# Editing a minibinder against a DUF6950 domain-containing protein

The target was a DUF6950 domain-containing protein from a marine sediment metagenome, possibly one domain of it.

Target sequence: MSSLRIKRLPDWPIRLNEYIVKAQSEQFDLGTHDCCTFAAGAVEAMTGVDPMADFRGKYDGWKSALKALKKIGKGELYDTLKDKFGEPLRGVYAHKGDVVMYEDCCGIYLSRFGMFIGENGIAYVRLRHLEHTFRIPY

Starting sequence of the 70-residue binder: MTLEELIEKANAYKEAFIENPGSYDDLEKIRELLAELAEVIEESDDEESEELYDLYDWFVETVAILEDKQ

The predicted pose of the binder on its target:
Amino acid sequence: MSSLRIKRLPDWPIRLNEYIVKAQSEQFDLGTHDCCTFAAGAVEAMTGVDPMADFRGKYDGWKSALKALKKIGKGELYDTLKDKFGEPLRGVYAHKGDVVMYEDCCGIYLSRFGMFIGENGIAYVRLRHLEHTFRIPY
Amino acid sequence: MTLEELIEKANAYKEAFIENPGSYDDLEKIRELLAELAEVIEESDDEESEELYDLYDWFVETVAILEDKQ
């Protein structure tokens, strides 16, 4: 059972594209621009709902991020996303705008690739390698 | 069905949809086609899958359009 009740806004493709363009120029910073805040910002752009509202201001480093997952989330990122968005599909079934996972990071599927924000910059993971997709409802 | 047959089926459906943009009734057929494409993409080599990715993403966009019409 997912804890969020969200749906894509009618103009979600435009909102997503504008968000992605803006996000590409930001610097990695845990708590303000990381794989989770990036994915959450995309969901907020598409739906009007911030799926990590409960995490805002609660972490700014790796130790505090892990503590926030345990205290606020469901222990690990996967279980936290499952609680928020519901049961995932296999990664290969991703649609544009879905939240996707690869190697304990979350990102957003665009075209051919999921886009992930990491310490070393932007990473693109091909559809076939994605592990999980959380459908953002139409 | 062979890989070639799936690609031919998908392209034929795409061309038919372009000529006569579908209704809500097409949504289930497109979801089935997407599942077939996804399974093949997961098993294919990256070098040979570019057309598959083009078709997959095109039909994902088509689903979005049809869902918006509901």
């Amino acid at each position: 059972m997912s804890s969020l009740r969200i749906k894509r806004l009618p103009d979600w493709p435009i909102r997503l594209n504008e968000y992605i363009v803006k996000a590409q120029s930001e610097q990695f910073d845990l708590g303000t621009h990381d794989c989770c805040t990036f994915a959450a910002g995309a969901v907020e752009a598409m739906t009007g709902v911030d799926p990590m509202a409960d995490f805002r201001g609660k972490y700014d480093g790796w130790k505090s991020a892990l503590k926030a997952l345990k205290k606020i989330g469901k222990g690990e990122l996967y279980d936290t996303l499952k609680d928020k968005f519901g049961e995932p599909l296999r990664g290969v079934y991703a649609h544009k705008g879905d939240v996707v996972m690869y190697e304990d990071c979350c990102g957003i599927y665009l075209s051919r690739f999921g886009m992930f924000i990491g310490e070393n910059g932007i990473a693109y993971v091909r559809l076939r390698h994605l592990e999980h997709t959380f459908r953002i409802p139409y | 069905m062979t890989l070639e047959e799936l690609i031919e089926k998908a392209n034929a459906y795409k061309e038919a949809f372009i000529e006569n943009p579908g209704s809500y009734d097409d949504l289930e057929k497109i979801r089935e086609l997407l599942a077939e494409l996804a399974e093949v993409i997961e098993e294919s080599d990256d070098e040979e899958s570019e057309e598959l990715y083009d078709l997959y993403d095109w039909f994902v966009e088509t689903v979005a359009i049809l869902e918006d019409k509901q």

The binder initially met the target through helix 2, helix 3 and the loop between them. Its acidic side chains faced the target's Arg90, Arg112, Arg126 and Arg128, while others lay against Val92, Tyr93, His95, Leu127 and Tyr138.

All structures and outcomes here were computed, not measured. Every edit was made in the binder, and each mutant was compared with the parent sequence, the best design up to that point. Residues numbered 90 and above belong to the target, and lower-numbered target residues are identified as such.

## Glutamate 39 to methionine, aspartate 46 to asparagine

These edits were predicted to destabilize the complex greatly. Glu39 in helix 2 had formed a salt bridge with Arg90 and a hydrogen bond with Tyr93, while Asp46 in the loop had paired with Arg126 and Arg128. The mutant could not be placed reliably, perhaps because neutral side chains cannot sustain those charge pairs.

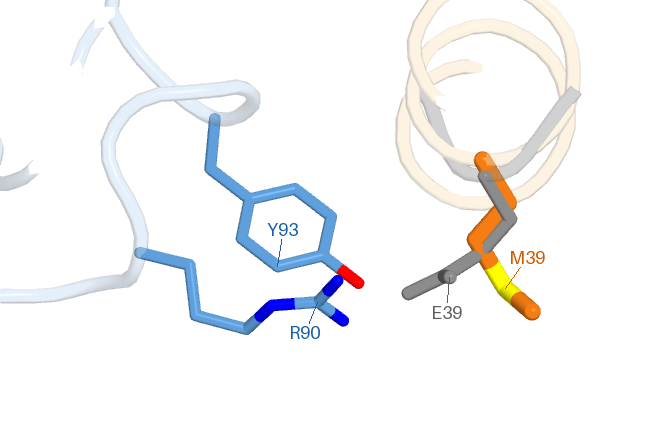
Glutamate 39 to methionine beside Arg90 and Tyr93, with the old side chain gray, the new one orange and target residues blue. The close-ups each come from a single predicted structure, whose polar contacts are dashed; the text counts only contacts that most of the models share.

## Alanine 35 to isoleucine, aspartate 68 to alanine

On this prediction, the pair would make binding stronger, and it was carried forward. Ala35 in helix 2 had only grazed Tyr93, whereas the longer isoleucine packed against the ring, a plausible hydrophobic gain. Position 68 in helix 3 gave up a marginal contact with the target's Pro10.

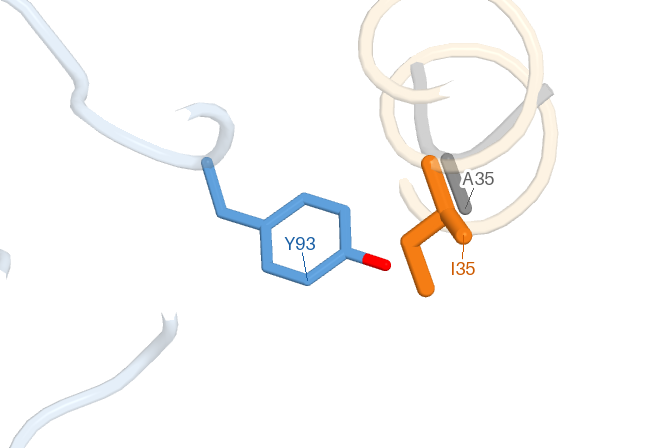
Alanine 35 to isoleucine beside Tyr93.

## Glutamate 42 to tryptophan, tyrosine 53 to tryptophan

This mutant's predicted binding fell far below that of the parent sequence. Glu42 in helix 2 had paired with Arg90 and rested on Val92, and Tyr53 in helix 3 had leaned on Arg112. No dependable pose emerged, possibly owing to the lost charge or the added bulk.

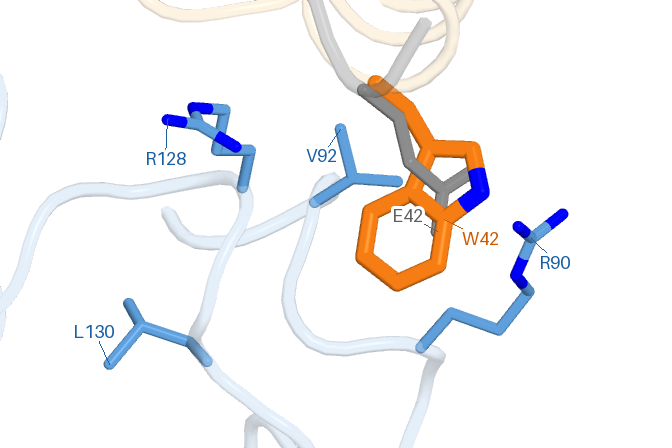
Glutamate 42 to tryptophan with Arg90, Val92, Arg128 and Leu130.

## Serine 44 to asparagine, glutamate 50 to lysine

All told, this mutant was expected to bind more weakly. Loop residue 44 kept its backbone hydrogen bond to Arg128. In helix 3, Glu50 had made a backbone hydrogen bond with Arg112, but lysine brought a positive charge near that arginine, suggesting repulsion.

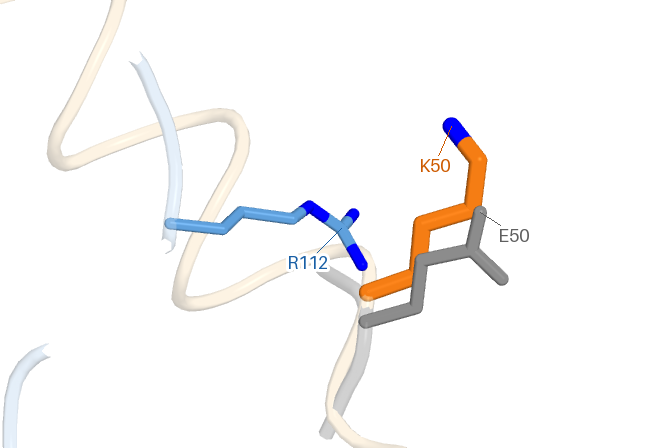
Glutamate 50 to lysine beside Arg112.

## Leucine 34 to phenylalanine, glutamate 39 to alanine

Predicted binding went down sharply with these helix 2 edits, and no reliable pose remained. Leu34 had only brushed His95, but Glu39 had hydrogen-bonded to Tyr93 and packed against it. Alanine cannot make that side-chain bond, which may have contributed.

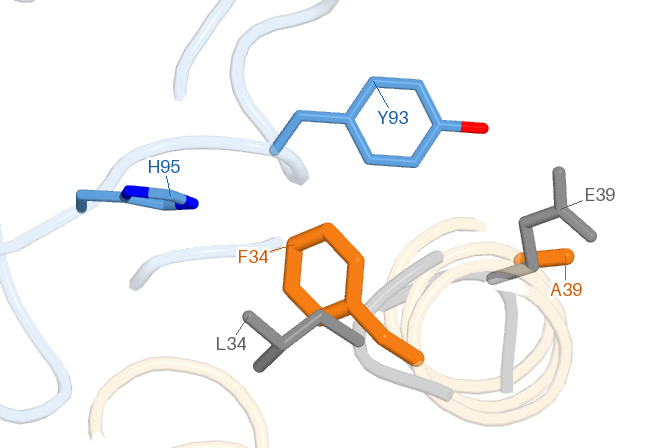
Glutamate 39 to alanine and leucine 34 to phenylalanine with Tyr93 and His95.

## Glutamate 39 to aspartate, serine 44 to leucine, tyrosine 53 to glutamate

These edits stabilized the modelled complex and entered the parent sequence. Asp39 retained the Tyr93 contacts and restored a salt bridge with Arg90, while Leu44 preserved the backbone bond to Arg128. Position 53 exchanged packing on Arg112 for a salt bridge with Arg126, which also gained hydrogen bonds from Asp46 and Ser49. Better charge matching was a likely benefit, though no single edit could be credited.

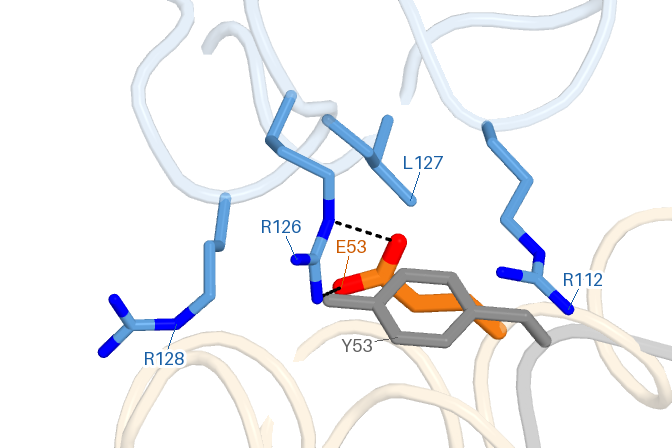
Tyrosine 53 to glutamate with Arg112, Arg126, Leu127 and Arg128.

## Leucine 34 to arginine, alanine 38 to glycine

The prediction was that these edits would make binding much weaker. Arg34, like leucine, scarcely reached His95. Ala38 had nestled against Val92 and Tyr93, and glycine nearly abandoned both. Losing that methyl group may have loosened the packing and helix 2 itself.

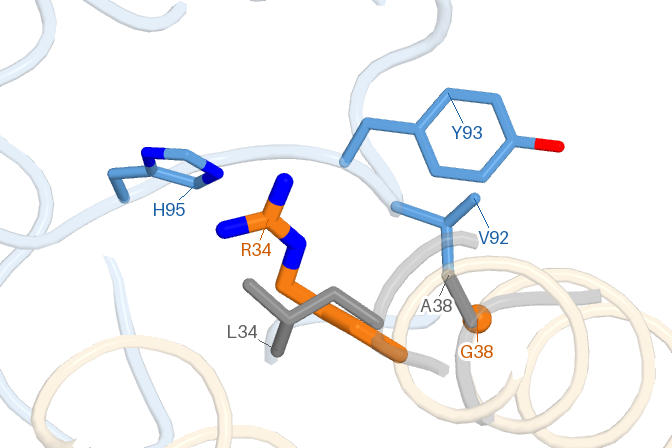
Alanine 38 to glycine and leucine 34 to arginine with Val92, Tyr93 and His95.

## Glutamate 50 to tyrosine, valine 60 to phenylalanine

In computed binding, this mutant badly underperformed the parent sequence. Tyr50 replaced a salt bridge to Arg112 with a hydrogen bond. Phe60 reached beyond valine's partner, His95, to the target's Trp12 and Lys96. However, Val63 and Glu67 both left Tyr138, suggesting that the larger ring displaced the end of helix 3.

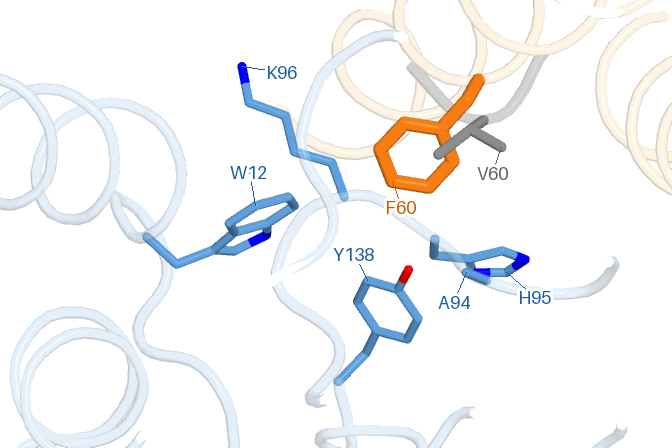
Valine 60 to phenylalanine with the target's Trp12, Ala94, His95, Lys96 and Tyr138.

## Glutamate 53 to aspartate, tyrosine 56 to proline, aspartate 57 to glutamate

Overall, this mutant was predicted to bind far more weakly, and its placement was uncertain. Glu53 had paired with Arg126, and Asp57 had hydrogen-bonded to Tyr109, Ser111 and Arg112. Tyr56 had bonded to the target backbone from Val92 to Ala94 and packed on Tyr93 and Leu127. Proline could not replace those bonds and may also have disrupted helix 3.

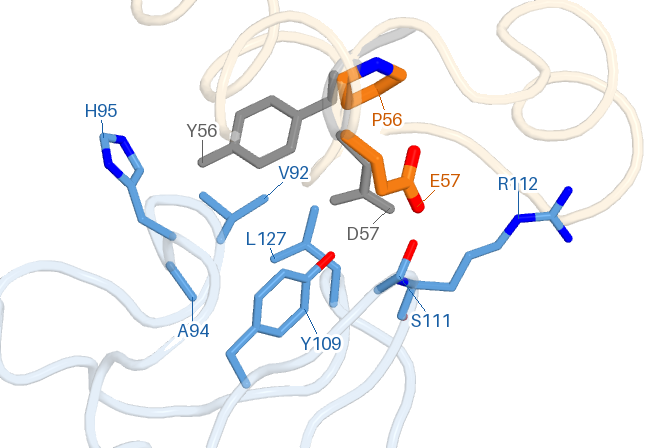
Aspartate 57 to glutamate and tyrosine 56 to proline, overlaid on the parent's pose, near Val92, Ala94, Ser111 and Arg112.

## Glutamate 50 to glycine, aspartate 57 to glycine

Predicted binding went up, and both glycines were retained. Gly50 traded the Arg112 salt bridge for a backbone hydrogen bond, and Gly57 lost the aspartate's hydrogen bonds, only grazing Ser111. Meanwhile Ile41, Ser49 and Glu53 gained contacts with Arg128. Removing side chains may have let helix 3 settle differently, although the contacts did not fully explain the gain.

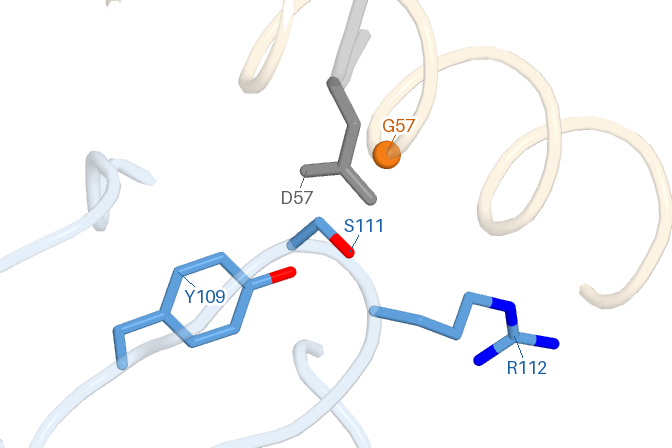
Aspartate 57 to glycine with Tyr109, Ser111 and Arg112.

## Glutamate 42 to tryptophan, aspartate 46 to glutamine, glutamate 67 to isoleucine

Together these edits strongly destabilized the predicted complex. Trp42 still packed on Arg90 and Val92 but lacked the salt bridge. Asp46 had engaged Arg126, Arg128 and His129, whereas glutamine merely rested on Arg128. Ile67 kept the Tyr138 contact near the end of helix 3, so the lost charge pairs were the likelier cause.

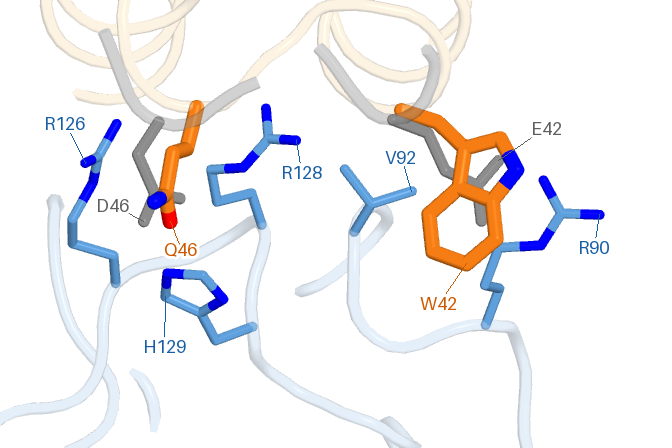
Aspartate 46 to glutamine and glutamate 42 to tryptophan with Arg90, Val92, Arg126, Arg128 and His129.

## Aspartate 46 to isoleucine, glutamate 61 to histidine, valine 63 to leucine

By this prediction, the edits would weaken binding greatly, leaving no trustworthy pose. Isoleucine could not reproduce the polar network of Asp46, and histidine removed the acid that paired with Lys96 from helix 3. Val63 had only skimmed His95 and Tyr138, so the missing acids seemed more important.

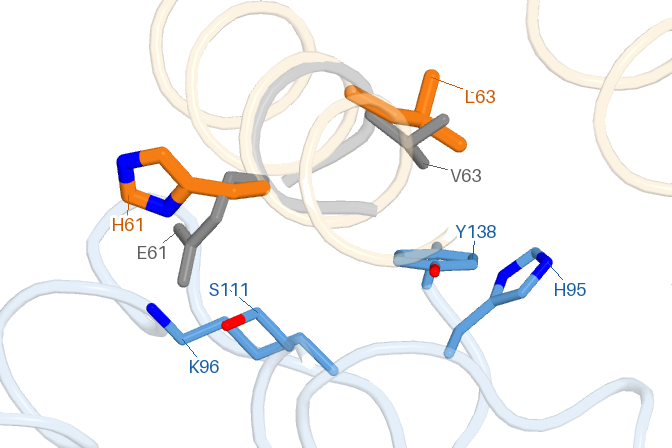
Glutamate 61 to histidine and valine 63 to leucine, overlaid on the parent's pose, with His95, Lys96, Ser111 and Tyr138.

## Leucine 34 to phenylalanine, alanine 64 to isoleucine

The mutant's modelled binding trailed far behind that of the parent sequence. Phe34 lost leucine's faint contact with His95. In helix 3, Ile64 extended alanine's contact with the target's Trp12 to Pro13 and Lys96, but Val60 left Tyr109 and Asp39 stopped packing on Tyr93. The added bulk may have unseated the binder.

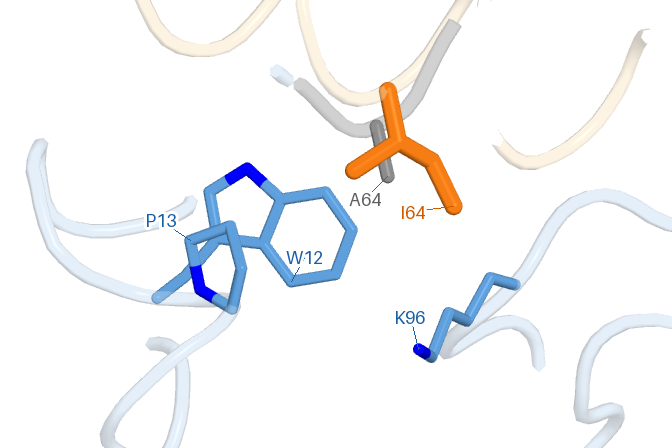
Alanine 64 to isoleucine with the target's Trp12, Pro13 and Lys96.

## Aspartate 54 to serine, tyrosine 56 to glutamine

On balance, this mutant was expected to bind much more weakly. Asp54 had paired with Arg112, and Tyr56 had contacted Val92, Ala94 and Leu127. The binder adopted a different pose, with Ser54 hydrogen-bonded to the Tyr124 backbone and Gln56 to Arg126. The original residues had probably helped anchor helix 3.

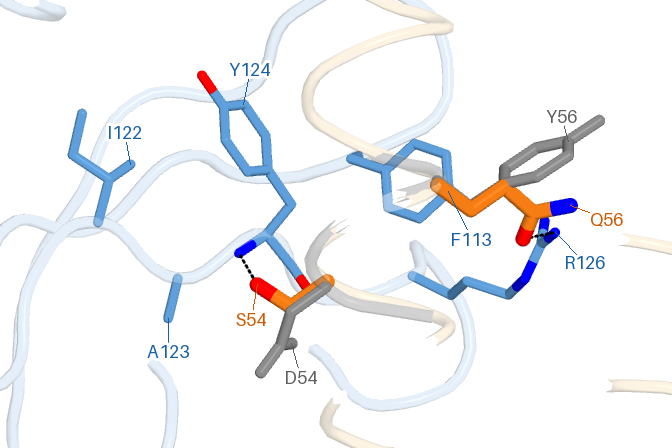
Tyrosine 56 to glutamine and aspartate 54 to serine, with the old binder overlaid on the new pose, near Phe113, Tyr124 and Arg126.

## Alanine 38 to lysine, isoleucine 41 to leucine, tyrosine 56 to aspartate

Computed binding dropped steeply, and the pose became unreliable. Ala38 had packed on Val92 and Tyr93, Ile41 on Val92 and Arg128, and Tyr56 on Leu127. Two new charges probably suited this hydrophobic patch poorly, and aspartate lacked tyrosine's reach to the target backbone.

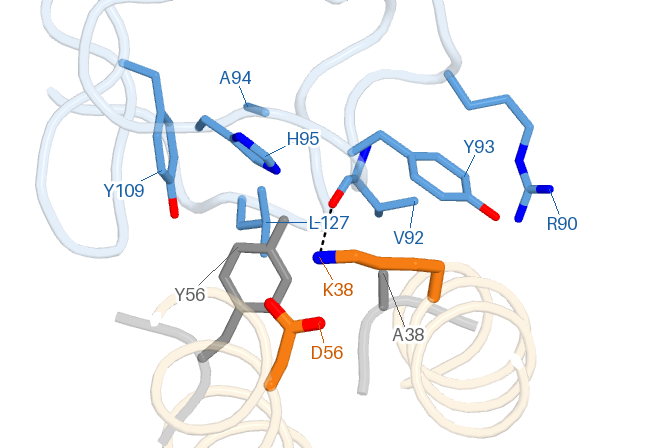
Alanine 38 to lysine and tyrosine 56 to aspartate near Arg90, Val92, Tyr93, Ala94 and Leu127.

## Tryptophan 58 to phenylalanine, threonine 62 to valine

These helix 3 edits were predicted to stabilize the complex and were kept. Neither position touched the target consistently before or after, so the contacts offered no explanation. An effect on the binder's own packing was possible.

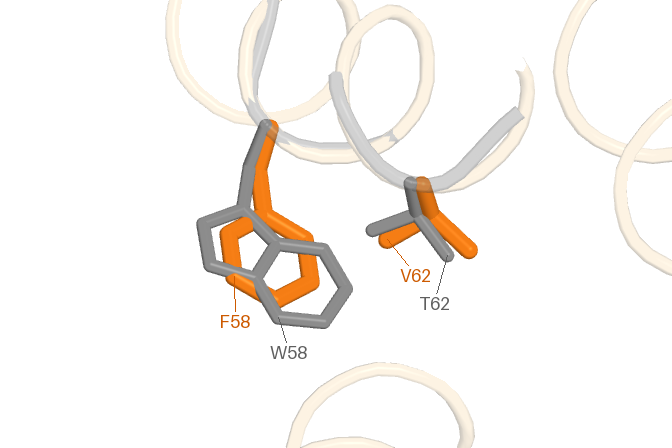
Tryptophan 58 to phenylalanine and threonine 62 to valine, with no target residue close enough to draw.

## Alanine 38 to leucine, aspartate 54 to serine

On this prediction, the pair would make binding far weaker, with no well-defined pose. Leucine may have been too large for alanine's place against Val92 and Tyr93, while serine could not keep the salt bridge with Arg112.

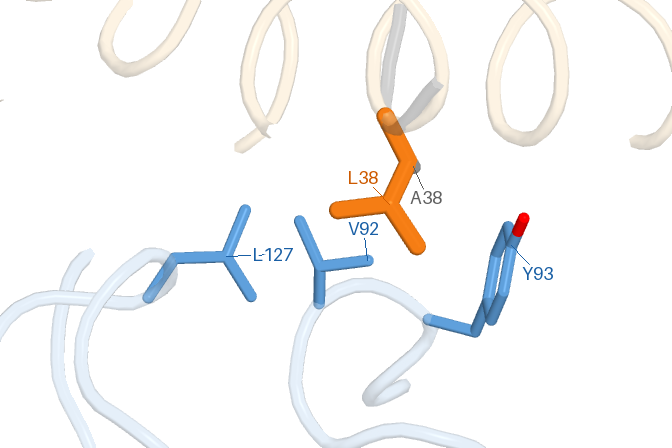
Alanine 38 to leucine, overlaid on the parent's pose, with Val92, Tyr93 and Leu127.

## The best design and what the predictions favored

The best design carried Ile35, Asp39, Leu44, Gly50, Glu53, Gly57, Phe58, Val62 and Ala68. It had a confidently modelled interface and was predicted to bind far better than the starting design.

Final sequence: MTLEELIEKANAYKEAFIENPGSYDDLEKIRELLIELADVIEELDDEESGELEDLYGFFVEVVAILEAKQ

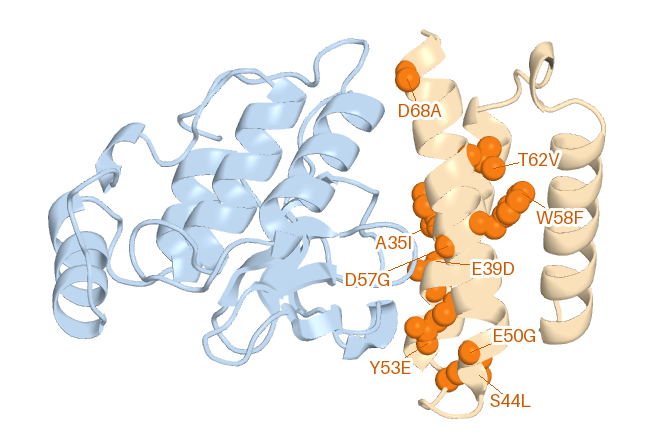
The whole final complex, with the target pale blue, the binder pale orange and side chains that differ from the start as orange spheres.

Because edits always came in groups, preferences at single positions remained inferences. The predictions favored acids facing the target's basic residues: the binder's Glu42 at Arg90, Asp46 and Glu53 at Arg126 and Arg128, Asp54 at Arg112, and Glu61 at Lys96, with Asp39 hydrogen-bonded to Tyr93. Not every acid was needed, since glycines served better at 50 and 57 when introduced together.

The predictions also favored tyrosine at 56, able both to pack on Leu127 and to bond to the target backbone, and compact side chains elsewhere: Ala38 against Val92 and Tyr93, Val60 against Lys96 and Tyr109, and Ala64 against the target's Trp12. They argued against neutralizing Asp46 or Asp54, placing a positive charge near Arg112, replacing Tyr56 or Ala38, and enlarging positions 60 or 64, even when the larger side chain touched more of the target.